# Nanobody edits against a PadR family regulator

The target is a PadR family transcriptional regulator from Thermoprotei, possibly a single domain of it. Its site combines helix, loop and strand surfaces.

Target sequence: MSRAYRRLVRKLTVEVLWLYVAKVIADSGPMRAYDIRKAIEARFGFRPRAMTVYTVVYRMVREGLLQPVRVGDSTVYSLTELGRRELEAALEYLKRVVLGLSSGSGGPSP

Starting nanobody (VHH) sequence: QVQLVETGGGLVQPGGSLRLSCTASGFTSSDSYGTWYRQAPGKQRELVAVISLSSGGTNYTDSVRGRFTISRDNTKNMVYLQMNSLKPEDTAVYYCNVSSSSSWGQGTQVTVSS

Structure prediction before any mutation:
Amino acid sequence: MSRAYRRLVRKLTVEVLWLYVAKVIADSGPMRAYDIRKAIEARFGFRPRAMTVYTVVYRMVREGLLQPVRVGDSTVYSLTELGRRELEAALEYLKRVVLGLSSGSGGPSP
Amino acid sequence: QVQLVETGGGLVQPGGSLRLSCTASGFTSSDSYGTWYRQAPGKQRELVAVISLSSGGTNYTDSVRGRFTISRDNTKNMVYLQMNSLKPEDTAVYYCNVSSSSSWGQGTQVTVSS
């Protein structure tokens, strides 16, 4: 694969990791940071470094997208109302980007 | 595939009680968390309660603390939500989830109306 393609992959995975963190929590409920990393790998087929996941989770808490919740001896992270709205907005944005880049390229109009 | 079925919703007067049940077929993880969420009309889905399926530790959103109790029965793959002292603001569709699920069930409607 070209350098340009590999850069696209990196930009859409590890450099926007918050999106994948939010998505796995939105779909599966609150998770420990360890379990978030495992869920991303299992579901999306790439393995972020553990320190990167922990750093992103910490930033998301600080930005109000995630809320830490103590459950017994563990901390799990849940998606806040803001986090859910931001995830939905990001996904809508990505849909528009894909549609814009794909339109007119491969077939008849709808 | 984990499939989630919520039951036990209904129409109830303020001050009343309901018990919601969540069946998680295909669920096998002992390190999972059981959760209940709710979504009122025009609002986003919000976390209500969480339980560690392994330890039994719990937590609740402030608006339900002392009124709602989450519990589990690991032998039946069930998670429950006992809702007491219900208020009109508890009116919502209630959804359960477990950490291994990648989708939501249809939920169960709870309506608290005088």

Numbering runs sequentially along each chain and follows no antibody scheme. On the target, a helix ends at Asp27 and Ser28 and leads into a loop of Gly29, Pro30, Met31 and Arg32. Nearby strands present Val69, Val71 and Val76, while helical Arg43, Glu81, Arg84 and Arg85 add charged groups.

Nothing here is measured: all structures and outcomes come from a prediction model. Each mutant is compared with the parent sequence, meaning the best design so far, and edited residues always belong to the binder.

1. Tyr33→Trp/Ser99→Arg. In CDR1, Tyr33 rests against target Arg32, Val71 and Val76; in CDR3, Ser99 grazes target Ser28, Pro30 and Met31. The double mutant's binding is assessed, and it is predicted to be far weaker than that of the parent sequence. The model cannot place this binder with confidence, so no new contacts can be read. Two larger side chains may crowd the site, but their effects cannot be separated.

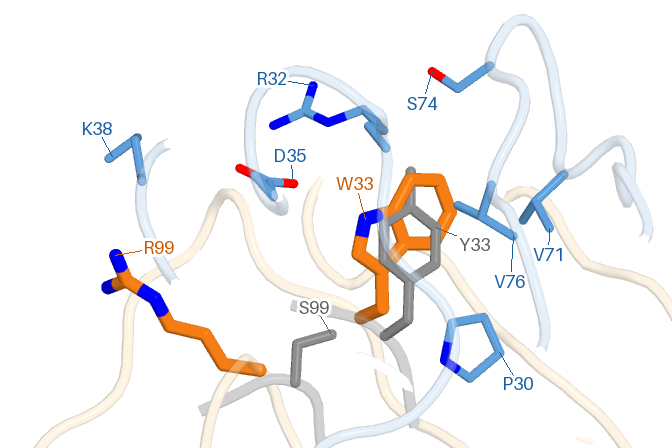
Tyr33→Trp/Ser99→Arg near target Pro30, Arg32, Val71 and Val76, with old side chains in gray, new ones in orange and target residues in blue. In every panel, a dashed line is a polar contact in that particular model; only those that persist from model to model count as bonds in the text.

2. Asn97→Ile. This CDR3 asparagine hydrogen-bonds to the backbone of target Asp27 and lies against target Ser28. In the prediction, the binder bearing Ile97 outperforms the parent sequence. Isoleucine keeps the Ser28 contact and gives up the hydrogen bond. A plausible reading is that a nonpolar side chain costs less to bury here than an amide, which must shed its water. The edit is carried forward.

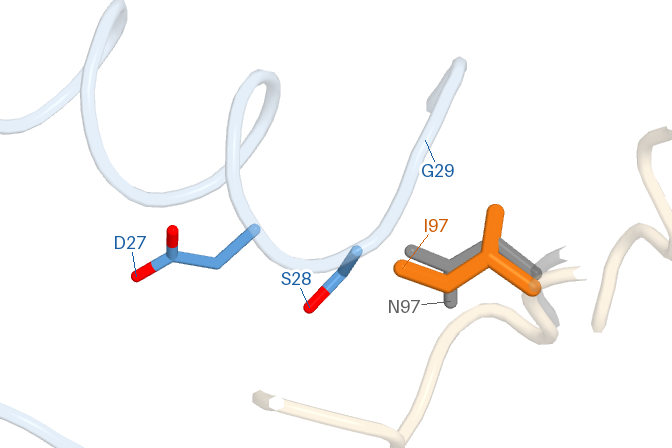
Asn97→Ile beside target Asp27, Ser28 and Gly29.

3. Asn59→Glu. In CDR2, Asn59 contacts target Val69 and hydrogen-bonds to the backbone of target Arg70. For this edit, the model expects binding to fall. Glu59 lies along target Val69, Arg70 and Val71 without that bond, and binder Leu47 also reaches Val69. The wider contact probably fails to repay the cost of putting a charge against two valines.

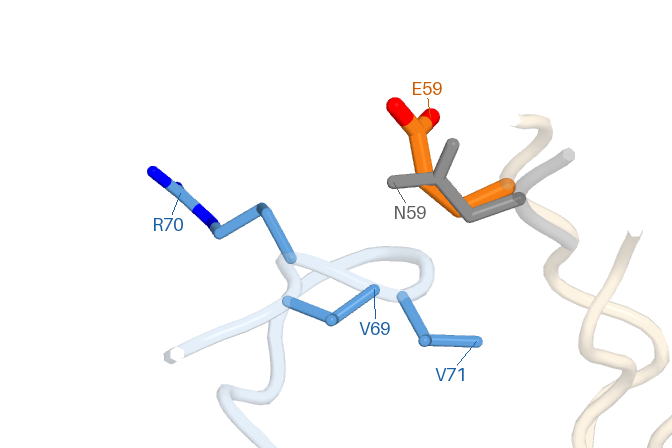
Asn59→Glu beside target Val69, Arg70 and Val71.

4. Ser52→Thr. Ser52, in CDR2, only brushes target Val71. This mutant's computed binding is far weaker than that of the parent sequence. Thr52 is just as marginal a contact, but binder Tyr33 loses its packing against Val71. The added methyl group may act indirectly, by disturbing how the tyrosine sits.

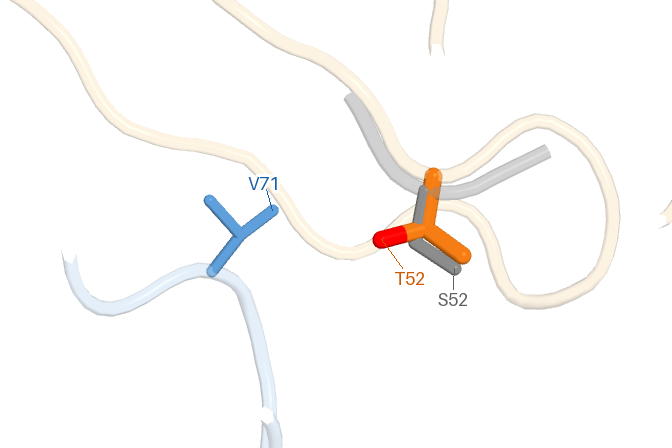
Ser52→Thr beside target Val71.

5. Tyr33→Asn. The tyrosine spans target Arg32, Val71 and Val76. The binder bearing Asn33 is predicted to underperform the parent sequence. Asparagine makes a hydrogen bond to the backbone of target Pro30 but loses the ring's packing. A short polar group seems a poor substitute for an aromatic surface over the valines.

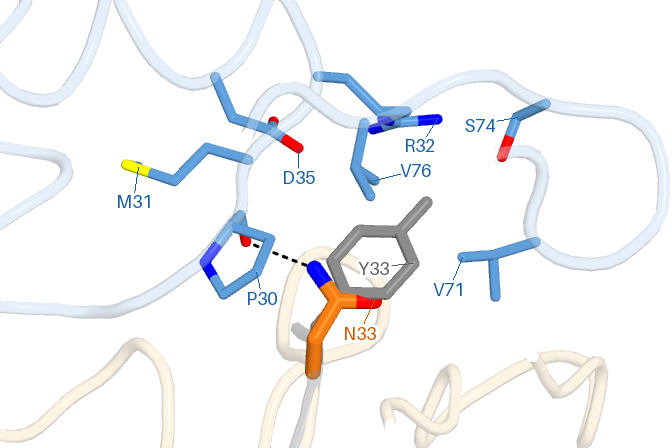
Tyr33→Asn with target Pro30, Arg32, Val71 and Val76.

6. Asn59→Ile/Ser102→Trp. Asn59 touches target Val69 and bonds to the Arg70 backbone, while Ser102 in CDR3 skims target Asp27 and Arg43. For this pair, the model expects binding to fall sharply. No reliable arrangement of the complex emerges, so contacts cannot explain the loss, and neither edit can be blamed alone.

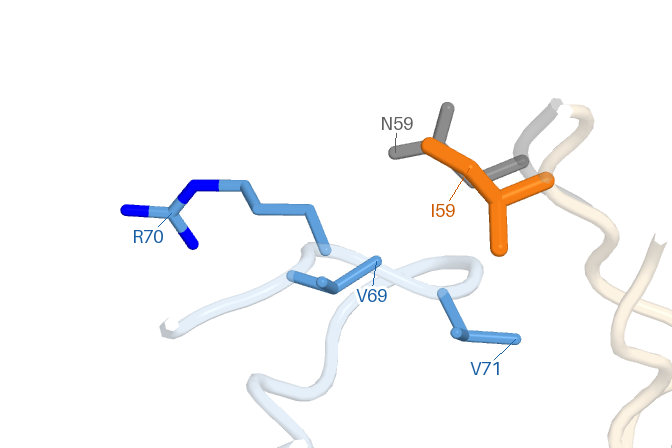
The Asn59→Ile edit with target Val69, Arg70 and Val71.

7. Asn59→Asp/Ile97→His. Asn59 meets the target strand at Val69 and Arg70, and Ile97 sits against target Ser28. Assessed together, the edits give predicted binding far weaker than that of the parent sequence. The binder's placement is again uncertain. A charge near Val69 or a polar ring near Ser28 could each be costly, but this mutant does not distinguish them.

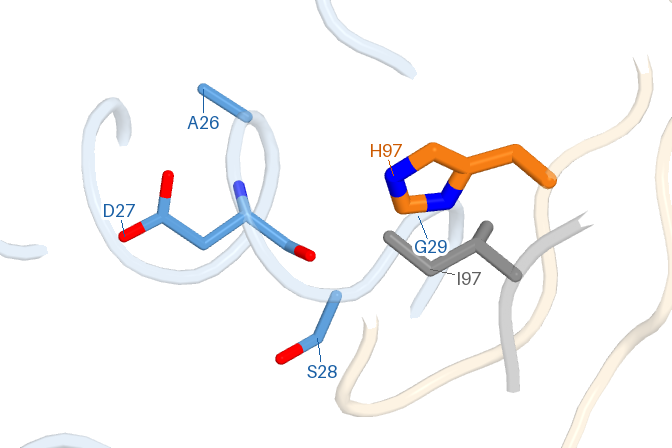
The Ile97→His edit with target Ala26, Asp27, Ser28 and Gly29.

8. Ile97→Asn/Ser99→Gly. Both old residues meet target Ser28: Ile97 by packing, and Ser99, in the current parent sequence, by a hydrogen bond from its own backbone. The binder bearing both edits underperforms the parent sequence in the model. Asn97 still lies against Ser28, Gly99 hardly reaches it, and binder Gln44 gains contact with target Arg85. Undoing the earlier isoleucine edit probably contributes, and glycine may also loosen CDR3.

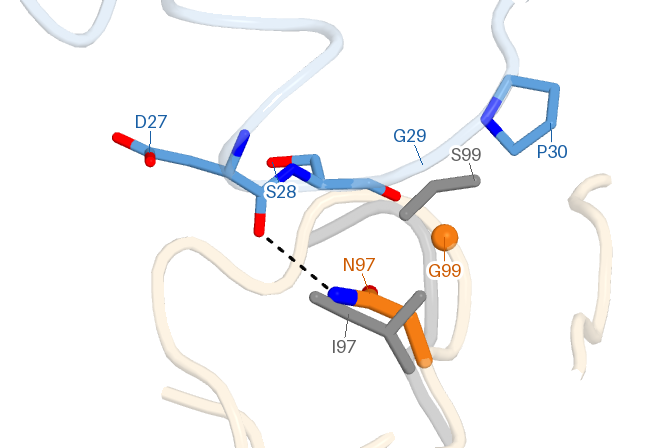
Ile97→Asn/Ser99→Gly along target Asp27, Ser28, Gly29 and Pro30.

9. Asn59→Tyr/Ser102→Asn. Asn59 has its contact with target Val69 and its bond to the Arg70 backbone; Ser102 is at the fringe of target Asp27 and Arg43. For these edits, the model expects binding to rise. Tyr59 rests on Val69 without the hydrogen bond, and Asn102 only skims target Asp27, Ser28 and Arg43. An aromatic ring on valine is a plausible source of the gain, though this pair alone cannot establish that. Both edits are carried forward, joining Ile97.

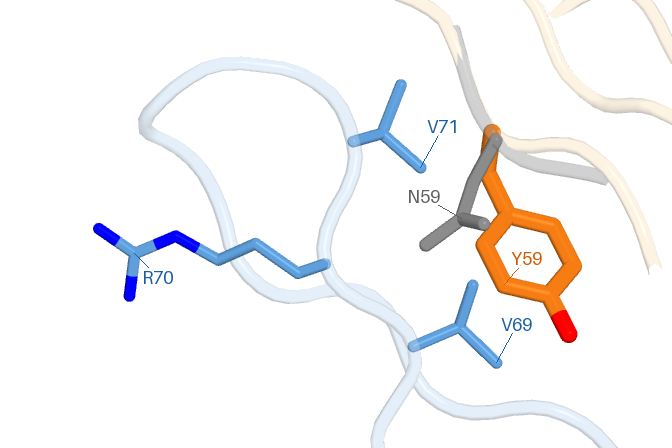
The Asn59→Tyr edit with target Val69, Arg70 and Val71.

10. Ser101→Ile. Ser101, in CDR3, uses its backbone to hydrogen-bond to target Ser28. The Ile101 mutant's modelled binding is weaker than that of the parent sequence. The bond survives, so the contacts do not explain the drop. A branched, nonpolar side chain may be poorly suited to this part of the binder's loop.

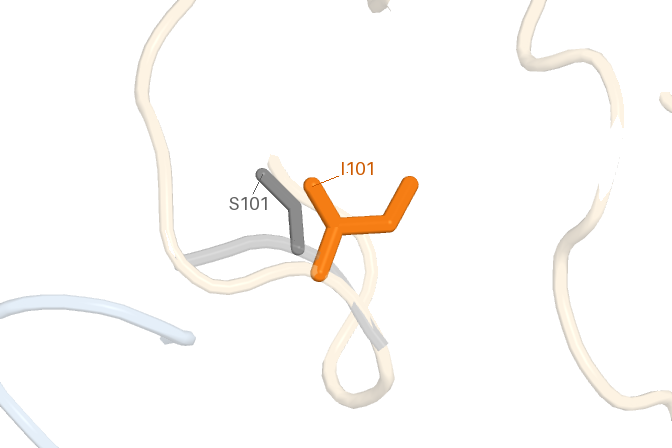
Ser101→Ile, with no target residue near enough to be drawn.

11. Thr58→Leu/Val98→Pro. Thr58 in CDR2 lightly touches target Arg70, Val71 and Gly72, and Val98 in CDR3 grazes target Ser28. The binder bearing this pair is predicted to underperform the parent sequence by a wide margin. The same faint contacts remain and offer no explanation. Proline restricts the backbone and removes an amide hydrogen, which could distort the base of CDR3, but a cost from Leu58 is not excluded.

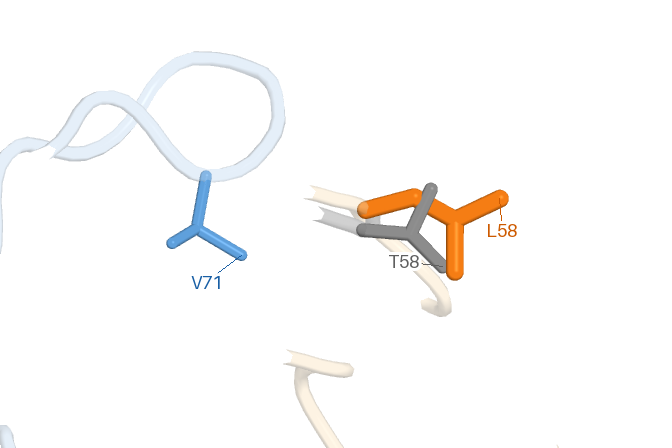
The Thr58→Leu edit near target Val71.

12. Thr35→Met. Thr35, in CDR1, sits against target Pro30. For methionine here, the model expects binding to fall steeply. Met35 contacts target Gly29 as well as Pro30. The target loop probably lies too close to accommodate a long side chain comfortably, so the extra contact may reflect crowding.

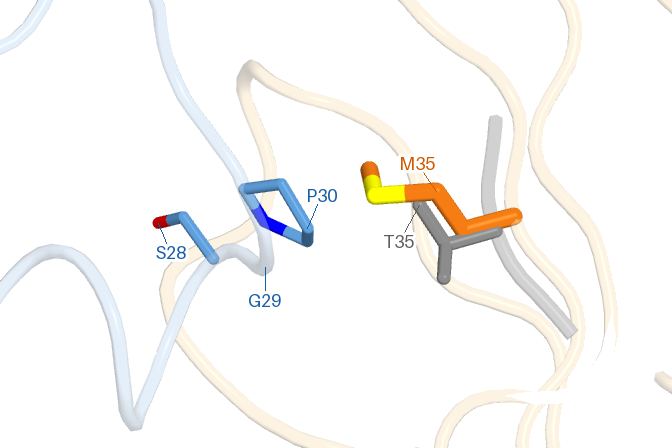
Thr35→Met beside target Ser28, Gly29 and Pro30.

13. Ser99→Asn. In the present parent sequence, Ser99 makes only glancing contact with target Ser28 and Pro30. The Asn99 mutant is assessed, and its predicted binding is stronger than that of the parent sequence. Asparagine hydrogen-bonds to the target backbone at Ser28 and Pro30 and lies against Met31, while binder Tyr37 gains contact with Pro30. The amide appears to have the reach and bonding groups to bridge this loop. The edit is carried forward.

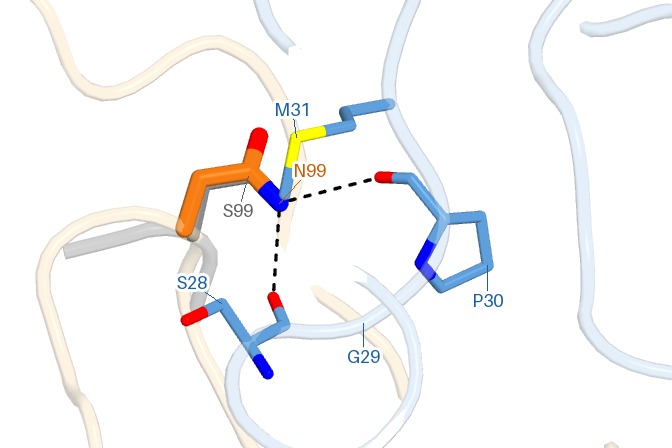
Ser99→Asn with target Ser28, Gly29, Pro30 and Met31.

14. Asn102→Phe. Asn102 is barely within reach of target Asp27, Ser28 and Arg43. The binder bearing Phe102 performs like the parent sequence in the prediction. The ring settles against Arg43, and binder Gln44 gains a hydrogen bond to target Arg84. These contacts may be too peripheral to matter much, and the edit is not kept.

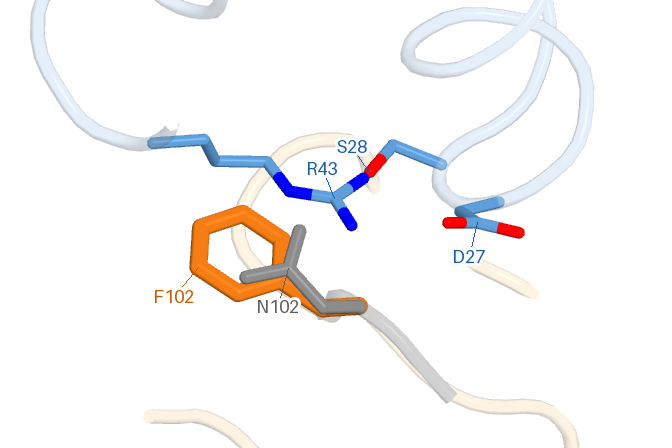
Asn102→Phe near target Asp27, Ser28 and Arg43.

15. Asn99→Asp. Asn99 bonds to the backbone of target Ser28 and Pro30 and contacts Met31. For aspartate, the model expects binding to fall a long way. Asp99 loses those interactions and only brushes Ser28. The two side chains are almost the same shape, but a carboxylate cannot donate hydrogen bonds. This suggests that the site presents backbone carbonyls, which suit a donor and repel a negative charge.

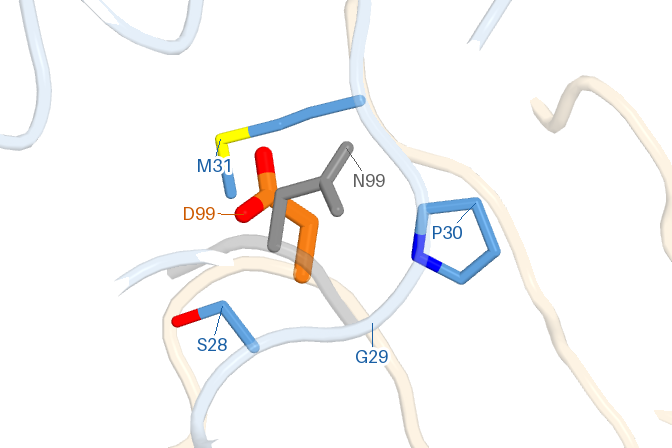
Asn99→Asp with target Ser28, Gly29, Pro30 and Met31.

16. Tyr33→Trp, now on its own. Tyr33 still covers target Arg32, Val71 and Val76. This mutant's computed binding is weaker than that of the parent sequence. Tryptophan retains those partners, adds target Ser74 and hydrogen-bonds to target Asp35, so the contacts alone do not account for the result. Given that the smaller asparagine also loses ground, tyrosine may be the closest fit of the three in size and shape.

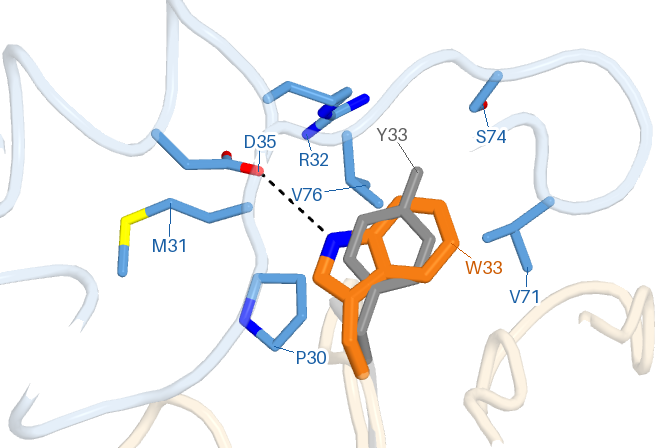
Tyr33→Trp among target Arg32, Asp35, Val71, Ser74 and Val76.

17. Asn102→Ser. The edit restores the starting residue where Asn102 skims target Asp27, Ser28 and Arg43. The binder bearing Ser102 is predicted to perform like the parent sequence, which stays unchanged. Serine makes the same faint contacts. Its equivalence to asparagine here suggests that Tyr59 supplies the gain in mutant 9.

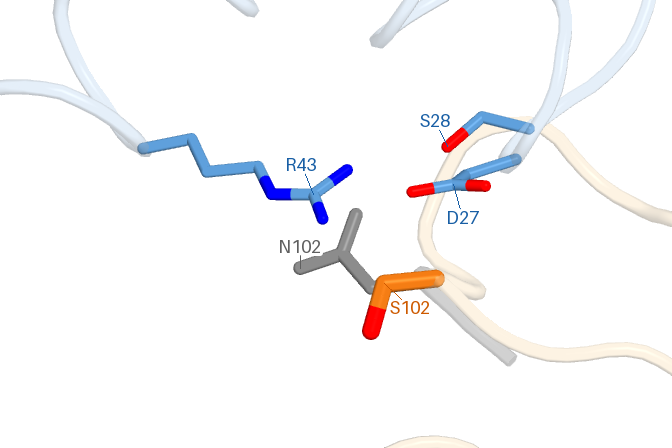
Asn102→Ser near target Asp27, Ser28 and Arg43.

The best design overall is mutant 13, which carries Asn59→Tyr/Asn97→Ile/Ser99→Asn/Ser102→Asn relative to the start. Its predicted binding is far stronger than the starting nanobody's, and its interface is modelled with confidence.

Final sequence: QVQLVETGGGLVQPGGSLRLSCTASGFTSSDSYGTWYRQAPGKQRELVAVISLSSGGTYYTDSVRGRFTISRDNTKNMVYLQMNSLKPEDTAVYYCIVNSSNSWGQGTQVTVSS

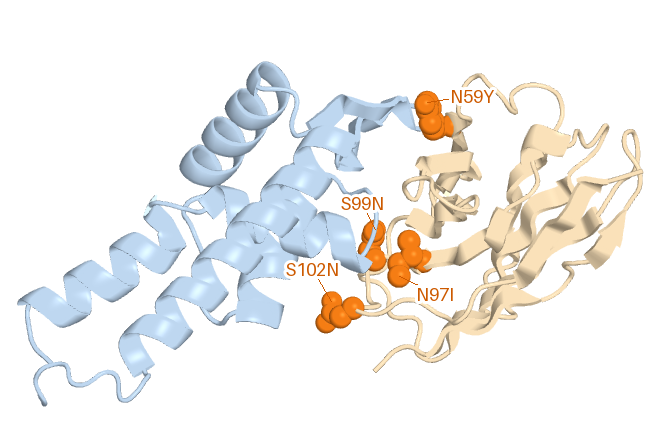
The whole final complex, with the target in pale blue, the binder in pale orange and side chains that differ from the start as orange spheres.

The predictions favor a binder that engages two neighboring target surfaces. Along target Ser28 to Met31, they favor nonpolar isoleucine at binder position 97 and a neutral hydrogen-bond donor, asparagine, at 99. Compact residues complete this patch: binder Thr35 joins Tyr37 against target Pro30, and binder Ser101 bonds through its backbone to target Ser28.

Over the target's strand valines, the predictions favor tyrosines. Binder Tyr33 covers target Val71, Val76 and Arg32, binder Tyr59 rests on target Val69, and binder Val50 adds packing on Val71. Elsewhere, binder Gln44 touches target Glu81, and binder position 102 accepts serine, asparagine or phenylalanine about equally.

The model disfavors acidic side chains at binder positions 59 and 99, asparagine or tryptophan at 33, and the added bulk of Met35, Thr52 or Ile101. Arg99, Gly99, His97, Pro98, Leu58, Ile59 and Trp102 appear only in unfavorable pairs, so their individual costs are unknown. Extra contacts alone are a poor guide: the predicted gains go with nonpolar or aromatic packing that fits the available space and with an amide that reaches the target's backbone.